# Fitting a helical minibinder to FK506-binding protein 6

The surface of FK506-binding protein 6 covered by this 65-residue minibinder consists mostly of strands and loops, with leucines and prolines lying among charged side chains.

Target sequence: GEGDDAPGQSLYERLSQRMLDISGDRGVLKDVIREGAGDLVAPDASVLVKYSGYLEHMDRPFDSNYFRKTPRLMKLGEDITLWGMELGLLSMRRGELARFLFKPNYAYGTLGCPPLIPPNTTVLFEIELLDFLD

Starting binder: MKKKLSEKAQIKRLLNQAYDYALAQGDDDDVIDVLTRIMLRFASEEEREMLRRHYGDEVEEYFRR

This is the structural model for those sequences.
């Protein structure tokens, strides 16, 4: 059809072609940048993460703690607000750095999060799982 | 029907919602720092030790009252 192929693919369309479907409905796609080691994170673990969230046409992240001295510690199953992030973290091992695309229903949905995140928006997250405790 | 998850878990969920909302509003670094301090007050000693391993002694300021 004309839409997907006609003017050339967007960056996210190109990335998605190389990424692994981890949700089963292509709603959360994953690309490992740096492999971790050991076991997958436990389903109820406390995770220590660094991450950056991006919109397709912006160079700066809308959300990032990579350059903050403020750590983000979250408990899986309790504290995660984005469903895509929960699923992404469950696929990761200690020390892993991965890149994810989250379709809207795994991210900010039909409402978005104005003013920065429009409705029905696919977002990209780079997530580093620094460590976890089960 | 009984109510729910523990009050601690409910509070942590609300704090994480507020954190995400503050980030979506742009550069509210002061708000992010306050929310982080409150959330880290719930951290166990094992979690605090993990934070020290990854962030160094500087993270201690987030555990103080």
């Amino acid at each position: 059809g004309e839409g997907d192929d006609a003017p050339g693919q967007s960056l996210y369309e190109r990335l998605s072609q190389r990424m692994l479907d981890i949700s089963g409905d292509r709603g959360v796609l994953k690309d490992v940048i740096r492999e971790g080691a050991g076991d997958l994170v436990a389903p109820d673990a406390s995770v220590l993460v660094k991450y950056s969230g991006y919109l397709e046409h912006m160079d700066r992240p809308f959300d990032s703690n990579y350059f903050r001295k403020t750590p983000r510690l979250m408990k899986l199953g309790e504290d995660i607000t984005l469903w895509g992030m929960e699923l992404g973290l469950l696929s990761m091992r200690r020390g892993e750095l991965a890149r994810f695309l989250f379709k809207p229903n795994y991210a900010y949905g039909t409402l978005g999060c104005p003013p920065l995140i429009p409705p029905n928006t696919t977002v990209l997250f780079e997530i580093e799982l620094l460590d976890f405790l089960d | 029907m009984k109510k729910k998850l523990s009050e601690k878990a409910q509070i942590k969920r609300l704090l994480n919602q507020a954190y995400d909302y503050a980030l979506a509003q742009g550069d509210d670094d002061d708000v992010i720092d306050v929310l982080t301090r409150i959330m880290l007050r719930f951290a166990s000693e094992e979690e605090r030790e993990m934070l020290r391993r990854h962030y160094g002694d500087e993270v201690e300021e987030y555990f103080r009252r």

Binder helix 1 lay along target R72, D79 and T81. Helices 2 and 4 met the target loop around T70 and P71, while helix 3 covered target L48 and L130 to L133.

At each step, a script mutated the working design, the best binder so far, and only changes that ranked better were kept. All structures and outcomes came from computation, with nothing measured in a laboratory.

## Helix 1 and the flanking positions

Y19F+D33F ranked about the same as the starting design. Phenylalanine rested against target R72 as tyrosine had, suggesting that the hydroxyl mattered little here. Binder position 33, in helix 2, gave up only a glancing contact with target T70.

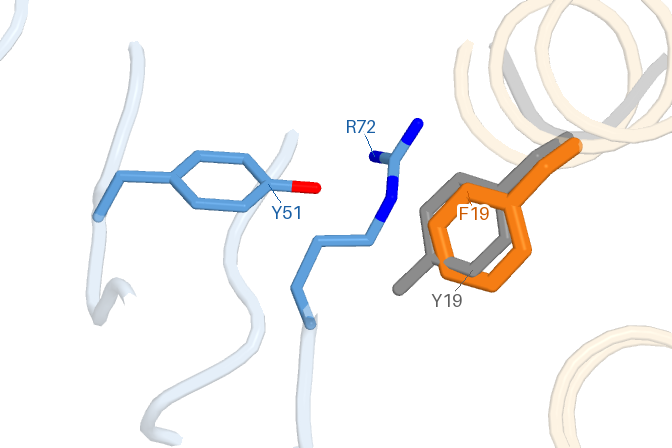
Y19F beside target Y51 and R72, with the old side chain gray, the new one orange and target residues blue. These views use one predicted model apiece and draw its polar contacts as dashes; the discussion ignores those that don't recur across predictions.

Q25F+A43I also left the ranking essentially unchanged. Binder F25 traded a hydrogen bond to the target P114 backbone for contact with P115 and L116, while I43, in a binder loop, settled against target L73. Binder L40 lost L73, so gains and losses may have cancelled.

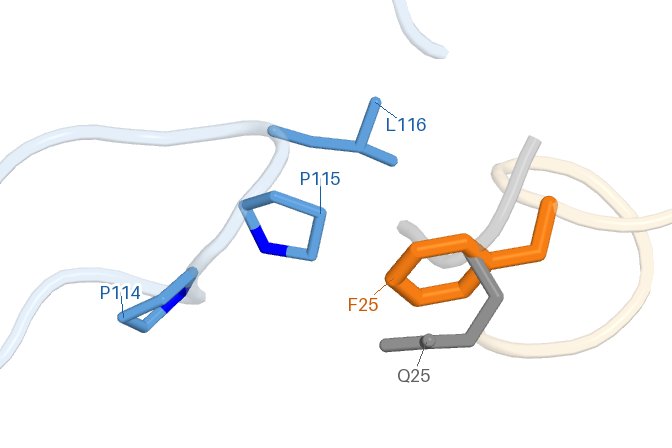
Q25F near target P114, P115 and L116.

Q25Y alone made no appreciable difference. Tyrosine preserved the bond to the target P114 backbone and added contact with P115, apparently to little benefit.

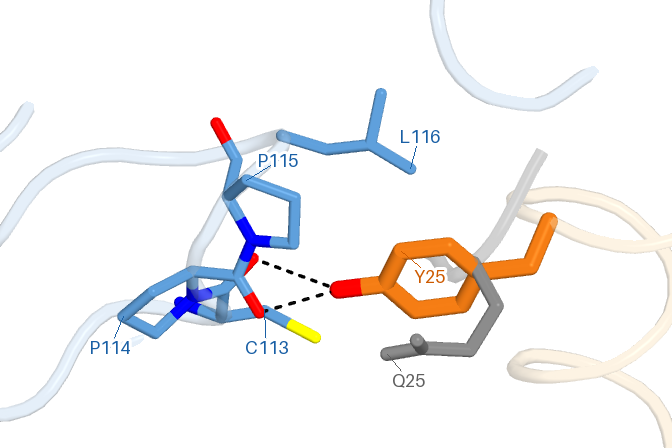
Q25Y beside target residues C113 to L116.

D33S+A43W ranked worse. Serine, like aspartate, only grazed target T70. Tryptophan leaned on target L73, but binder L40 lost both P71 and L73 on the target. The bulky ring may have displaced useful packing, though neither mutation was tested alone.

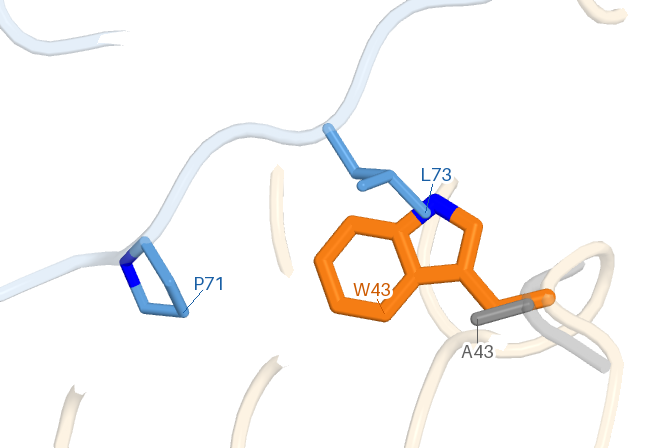
A43W with target P71 and L73.

## The strands beneath helices 1 and 3

With D20E+H54L, the design ranked worse. Binder E20 kept the salt bridge to target R72 and stayed near the like-charged D63, but lost the hydrogen bond to T81. In helix 3, L54 retained histidine's packing without its bond to target D131. Either missing bond could account for the decline.

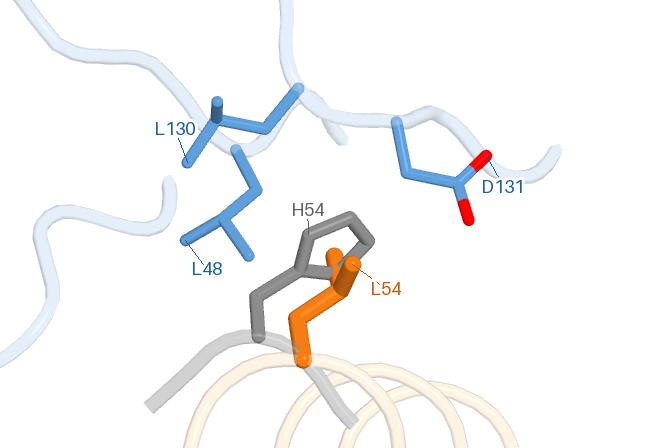
H54L among target L48, L130 and D131.

Y19E+E61W came out worse too. Glutamate still touched target R72, and binder position 61 in helix 4 had no lasting target contact before or after. One plausible cost was losing an aromatic face, which suits arginine's flat, charged end.

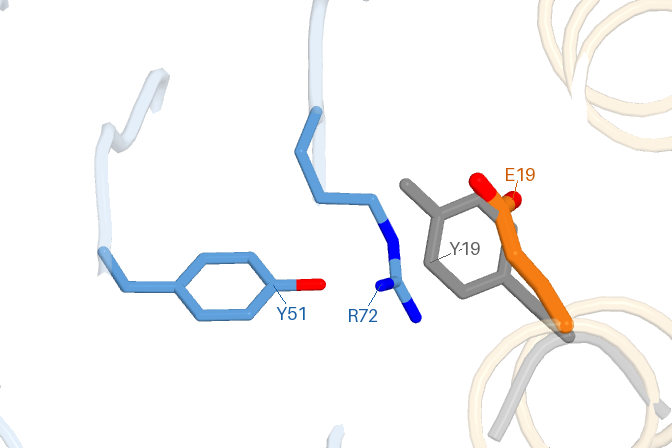
Y19E near target Y51 and R72.

The helix 3 pair H54M+Y55W ranked worse. Methionine stayed against target L48 and L130 but let go of D131. Tryptophan held only target P71, where tyrosine had also reached L48 and K69. Both replacements seemed to fit this patch less closely.

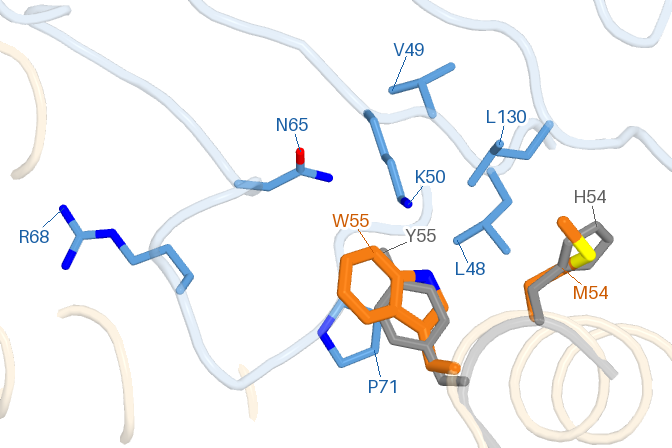
H54M+Y55W with target residues including L48, P71 and L130.

M50I+Y55R likewise earned a worse ranking. Branched isoleucine missed target L48 and L133, both within reach of the longer methionine. Arginine kept target P71 but brought a positive charge near target K50, so thinner packing and repulsion may both have contributed.

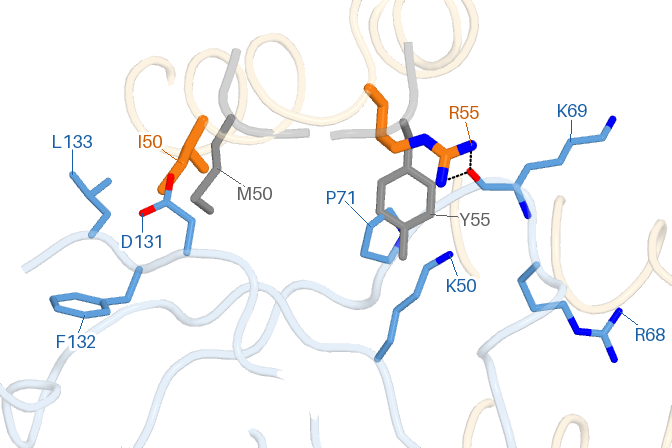
M50I+Y55R with target residues including K50, P71, D131 and F132.

## Helix 1 along target R72 to D79

N16Y ranked worse. Asparagine had hydrogen-bonded to target R72 and touched D79. Tyrosine spread across target R72, M74 and D79 without that bond, suggesting that broader contact could not replace a well-placed polar group.

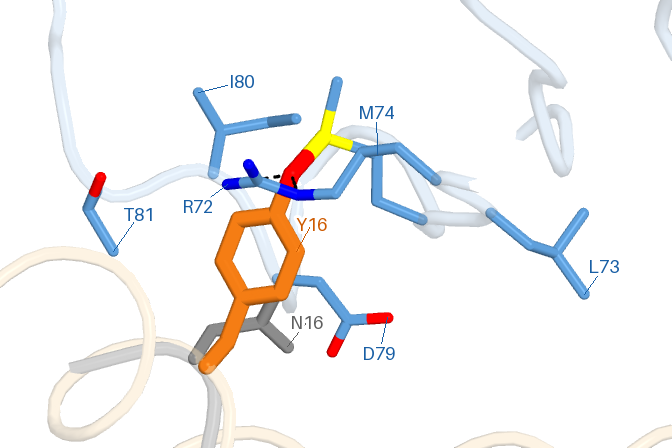
N16Y facing target R72, M74 and D79.

N16H+E45K ranked better and became the working design. Histidine reached target M74, as tyrosine had, but kept the R72 hydrogen bond and added another to the L73 backbone. Its compact ring can both donate and accept hydrogen bonds. Binder position 45, in helix 3, made no stable target contact either way, so H16 was the likelier contributor, although this step did not isolate it.

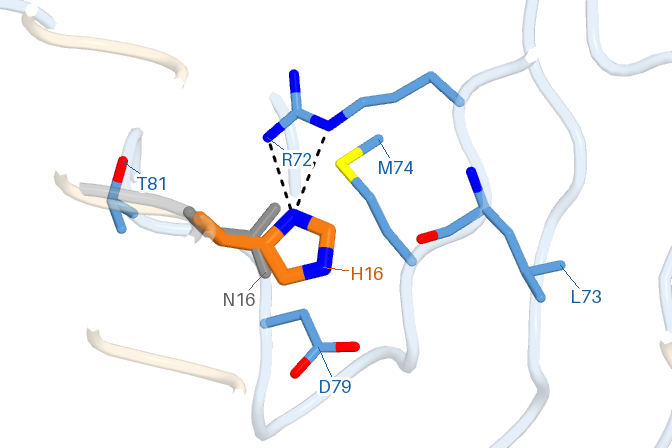
N16H among target R72, L73, M74 and D79.

A9Y+Y19W ranked far worse than this new working design. Binder Y9 pressed against target E78, which binder L5 no longer touched, and W19 reached target T70 as well as R72. Crowding along helix 1 was possible, but the contacts did not explain so large a drop.

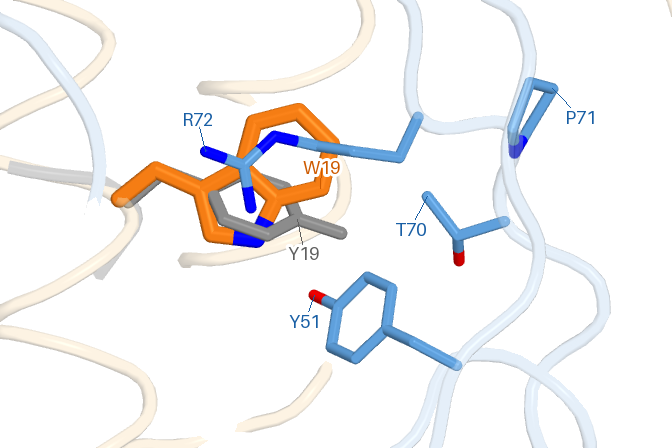
Y19W beside target Y51, T70, P71 and R72.

## The acidic edges

Q25E+R53F ranked worse. Neither new side chain held on to the target: binder position 25 lost its bond to the P114 backbone, and position 53, in helix 3, lost its salt bridge to D131. Since Q25F had shed the same backbone bond without evident harm, the lost arginine was the stronger suspect. The bridge from binder K12 also shifted from target D79 to E78.

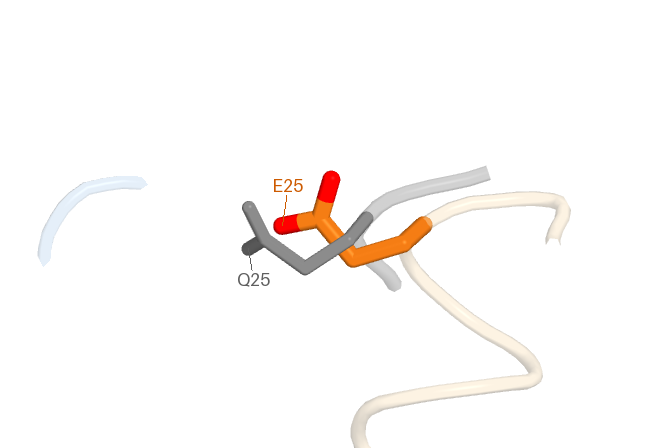
Q25E, with the old binder overlaid on the new pose and no target residue near enough to draw.

For L5A+R53D, the ranking was again worse. Shortening binder loop residue L5 removed its contact with target E78, while D53 replaced the positive partner of target D131 with another acid. Both mutations of binder R53 thus pointed to a useful salt bridge, though each came with a second change.

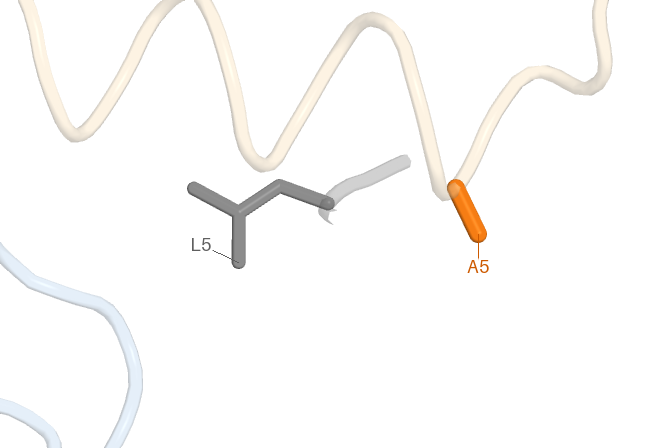
L5A, with the old binder superimposed on the new pose and no target residue within drawing range.

## Around target P71

L40M+E46L ranked about level with the working design. In helix 2, methionine touched target P71 where leucine had touched L73, apparently an even exchange. Binder L46, in helix 3, only skimmed target L133, as glutamate had.

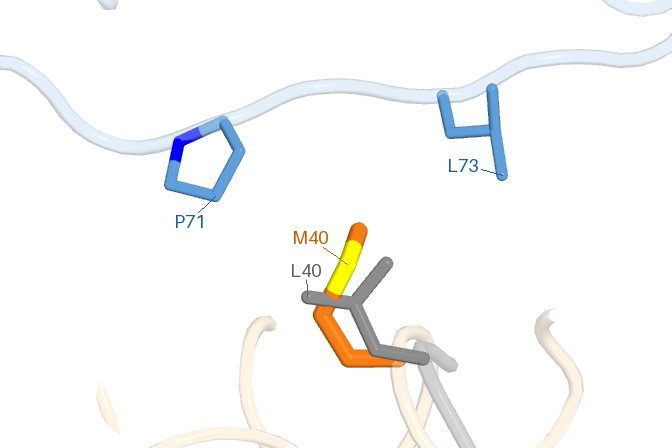
L40M near target P71 and L73.

Y62F, in helix 4, ranked worse. Without its hydroxyl, the ring contacted target T70 instead of P71. Aromatic rings often sit well against proline, but the reason remained unclear, as the tyrosine had shown no hydrogen bond to the target.

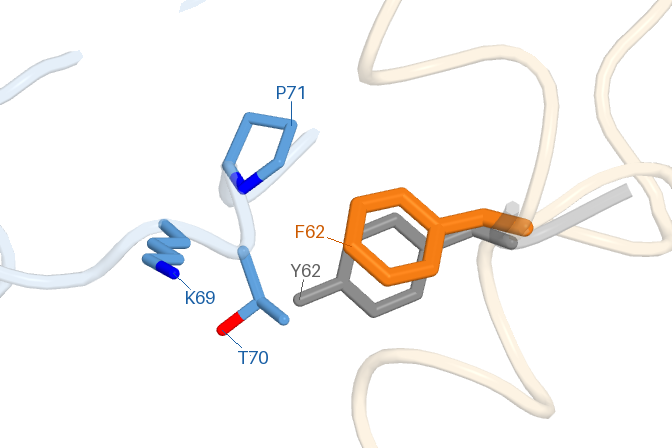
Y62F alongside target K69, T70 and P71.

## Around target D63

L23H+E46V ranked better, and both mutations were carried forward. In helix 1, leucine had lain against target D63 and R68; histidine offered D63 a hydrogen bond, plausibly a better match for a carboxylate. Valine made closer contact with the nonpolar target L133 than glutamate or leucine had. Either mutation, or both, could have helped.

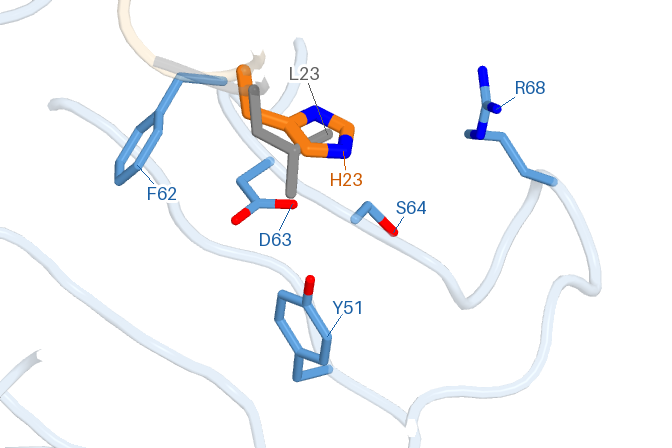
L23H with target F62, D63, S64 and R68.

D20T ranked better and joined the working design. Aspartate had formed a salt bridge with target R72 and a hydrogen bond with T81, but sat near the negative D63. Threonine instead bonded to the target I80 backbone and nestled against T81 and L82. Relief from repulsion, which D20E had not offered, and the new contacts probably outweighed the lost bridge.

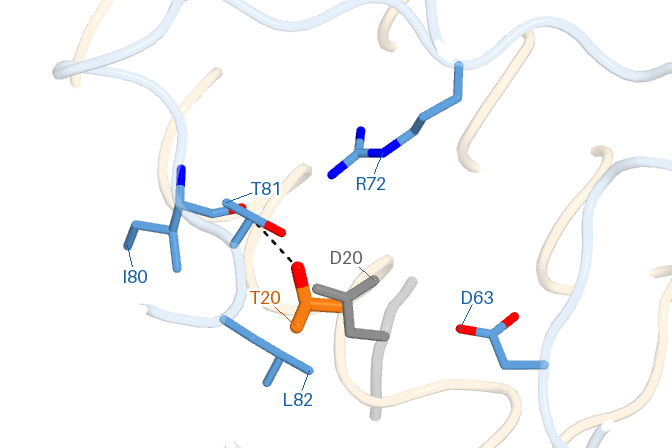
D20T among target D63, R72, I80, T81 and L82.

## The whole interface

The best design overall carried N16H+D20T+L23H+E45K+E46V. It ranked far better than the start, and its interface was predicted with confidence.

Final binder: MKKKLSEKAQIKRLLHQAYTYAHAQGDDDDVIDVLTRIMLRFASKVEREMLRRHYGDEVEEYFRR

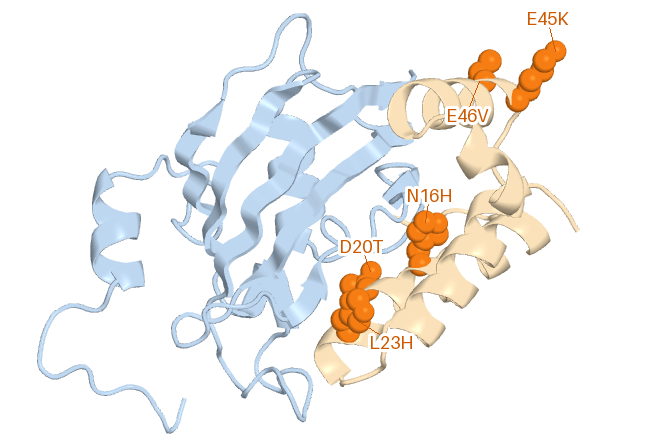
The final complex, with the target pale blue, the binder pale orange and the mutated side chains as orange spheres.

On binder helix 1, the predictions favor compact side chains that both pack and hydrogen-bond: H16 facing target R72 and D79, T20 against target I80 to L82, and H23 facing target D63. Of these, only T20 was tested alone. Tyrosine or phenylalanine appears to suit binder position 19, while position 25 tolerates aromatics without evident gain.

On helix 3, they favor nonpolar coverage around target L48 and L133 from binder M50, L51, Y55 and possibly V46, with binder R53 and H54 as polar partners for target D131. Binder L40 and Y62 complete the packing around target P71.

The predictions argue against an acid beside target D63, a positive charge beside target K50, tyrosine at binder position 16 and phenylalanine at 62. They also give little support to sheer bulk: every step that introduced tryptophan ranked worse, although each included another mutation.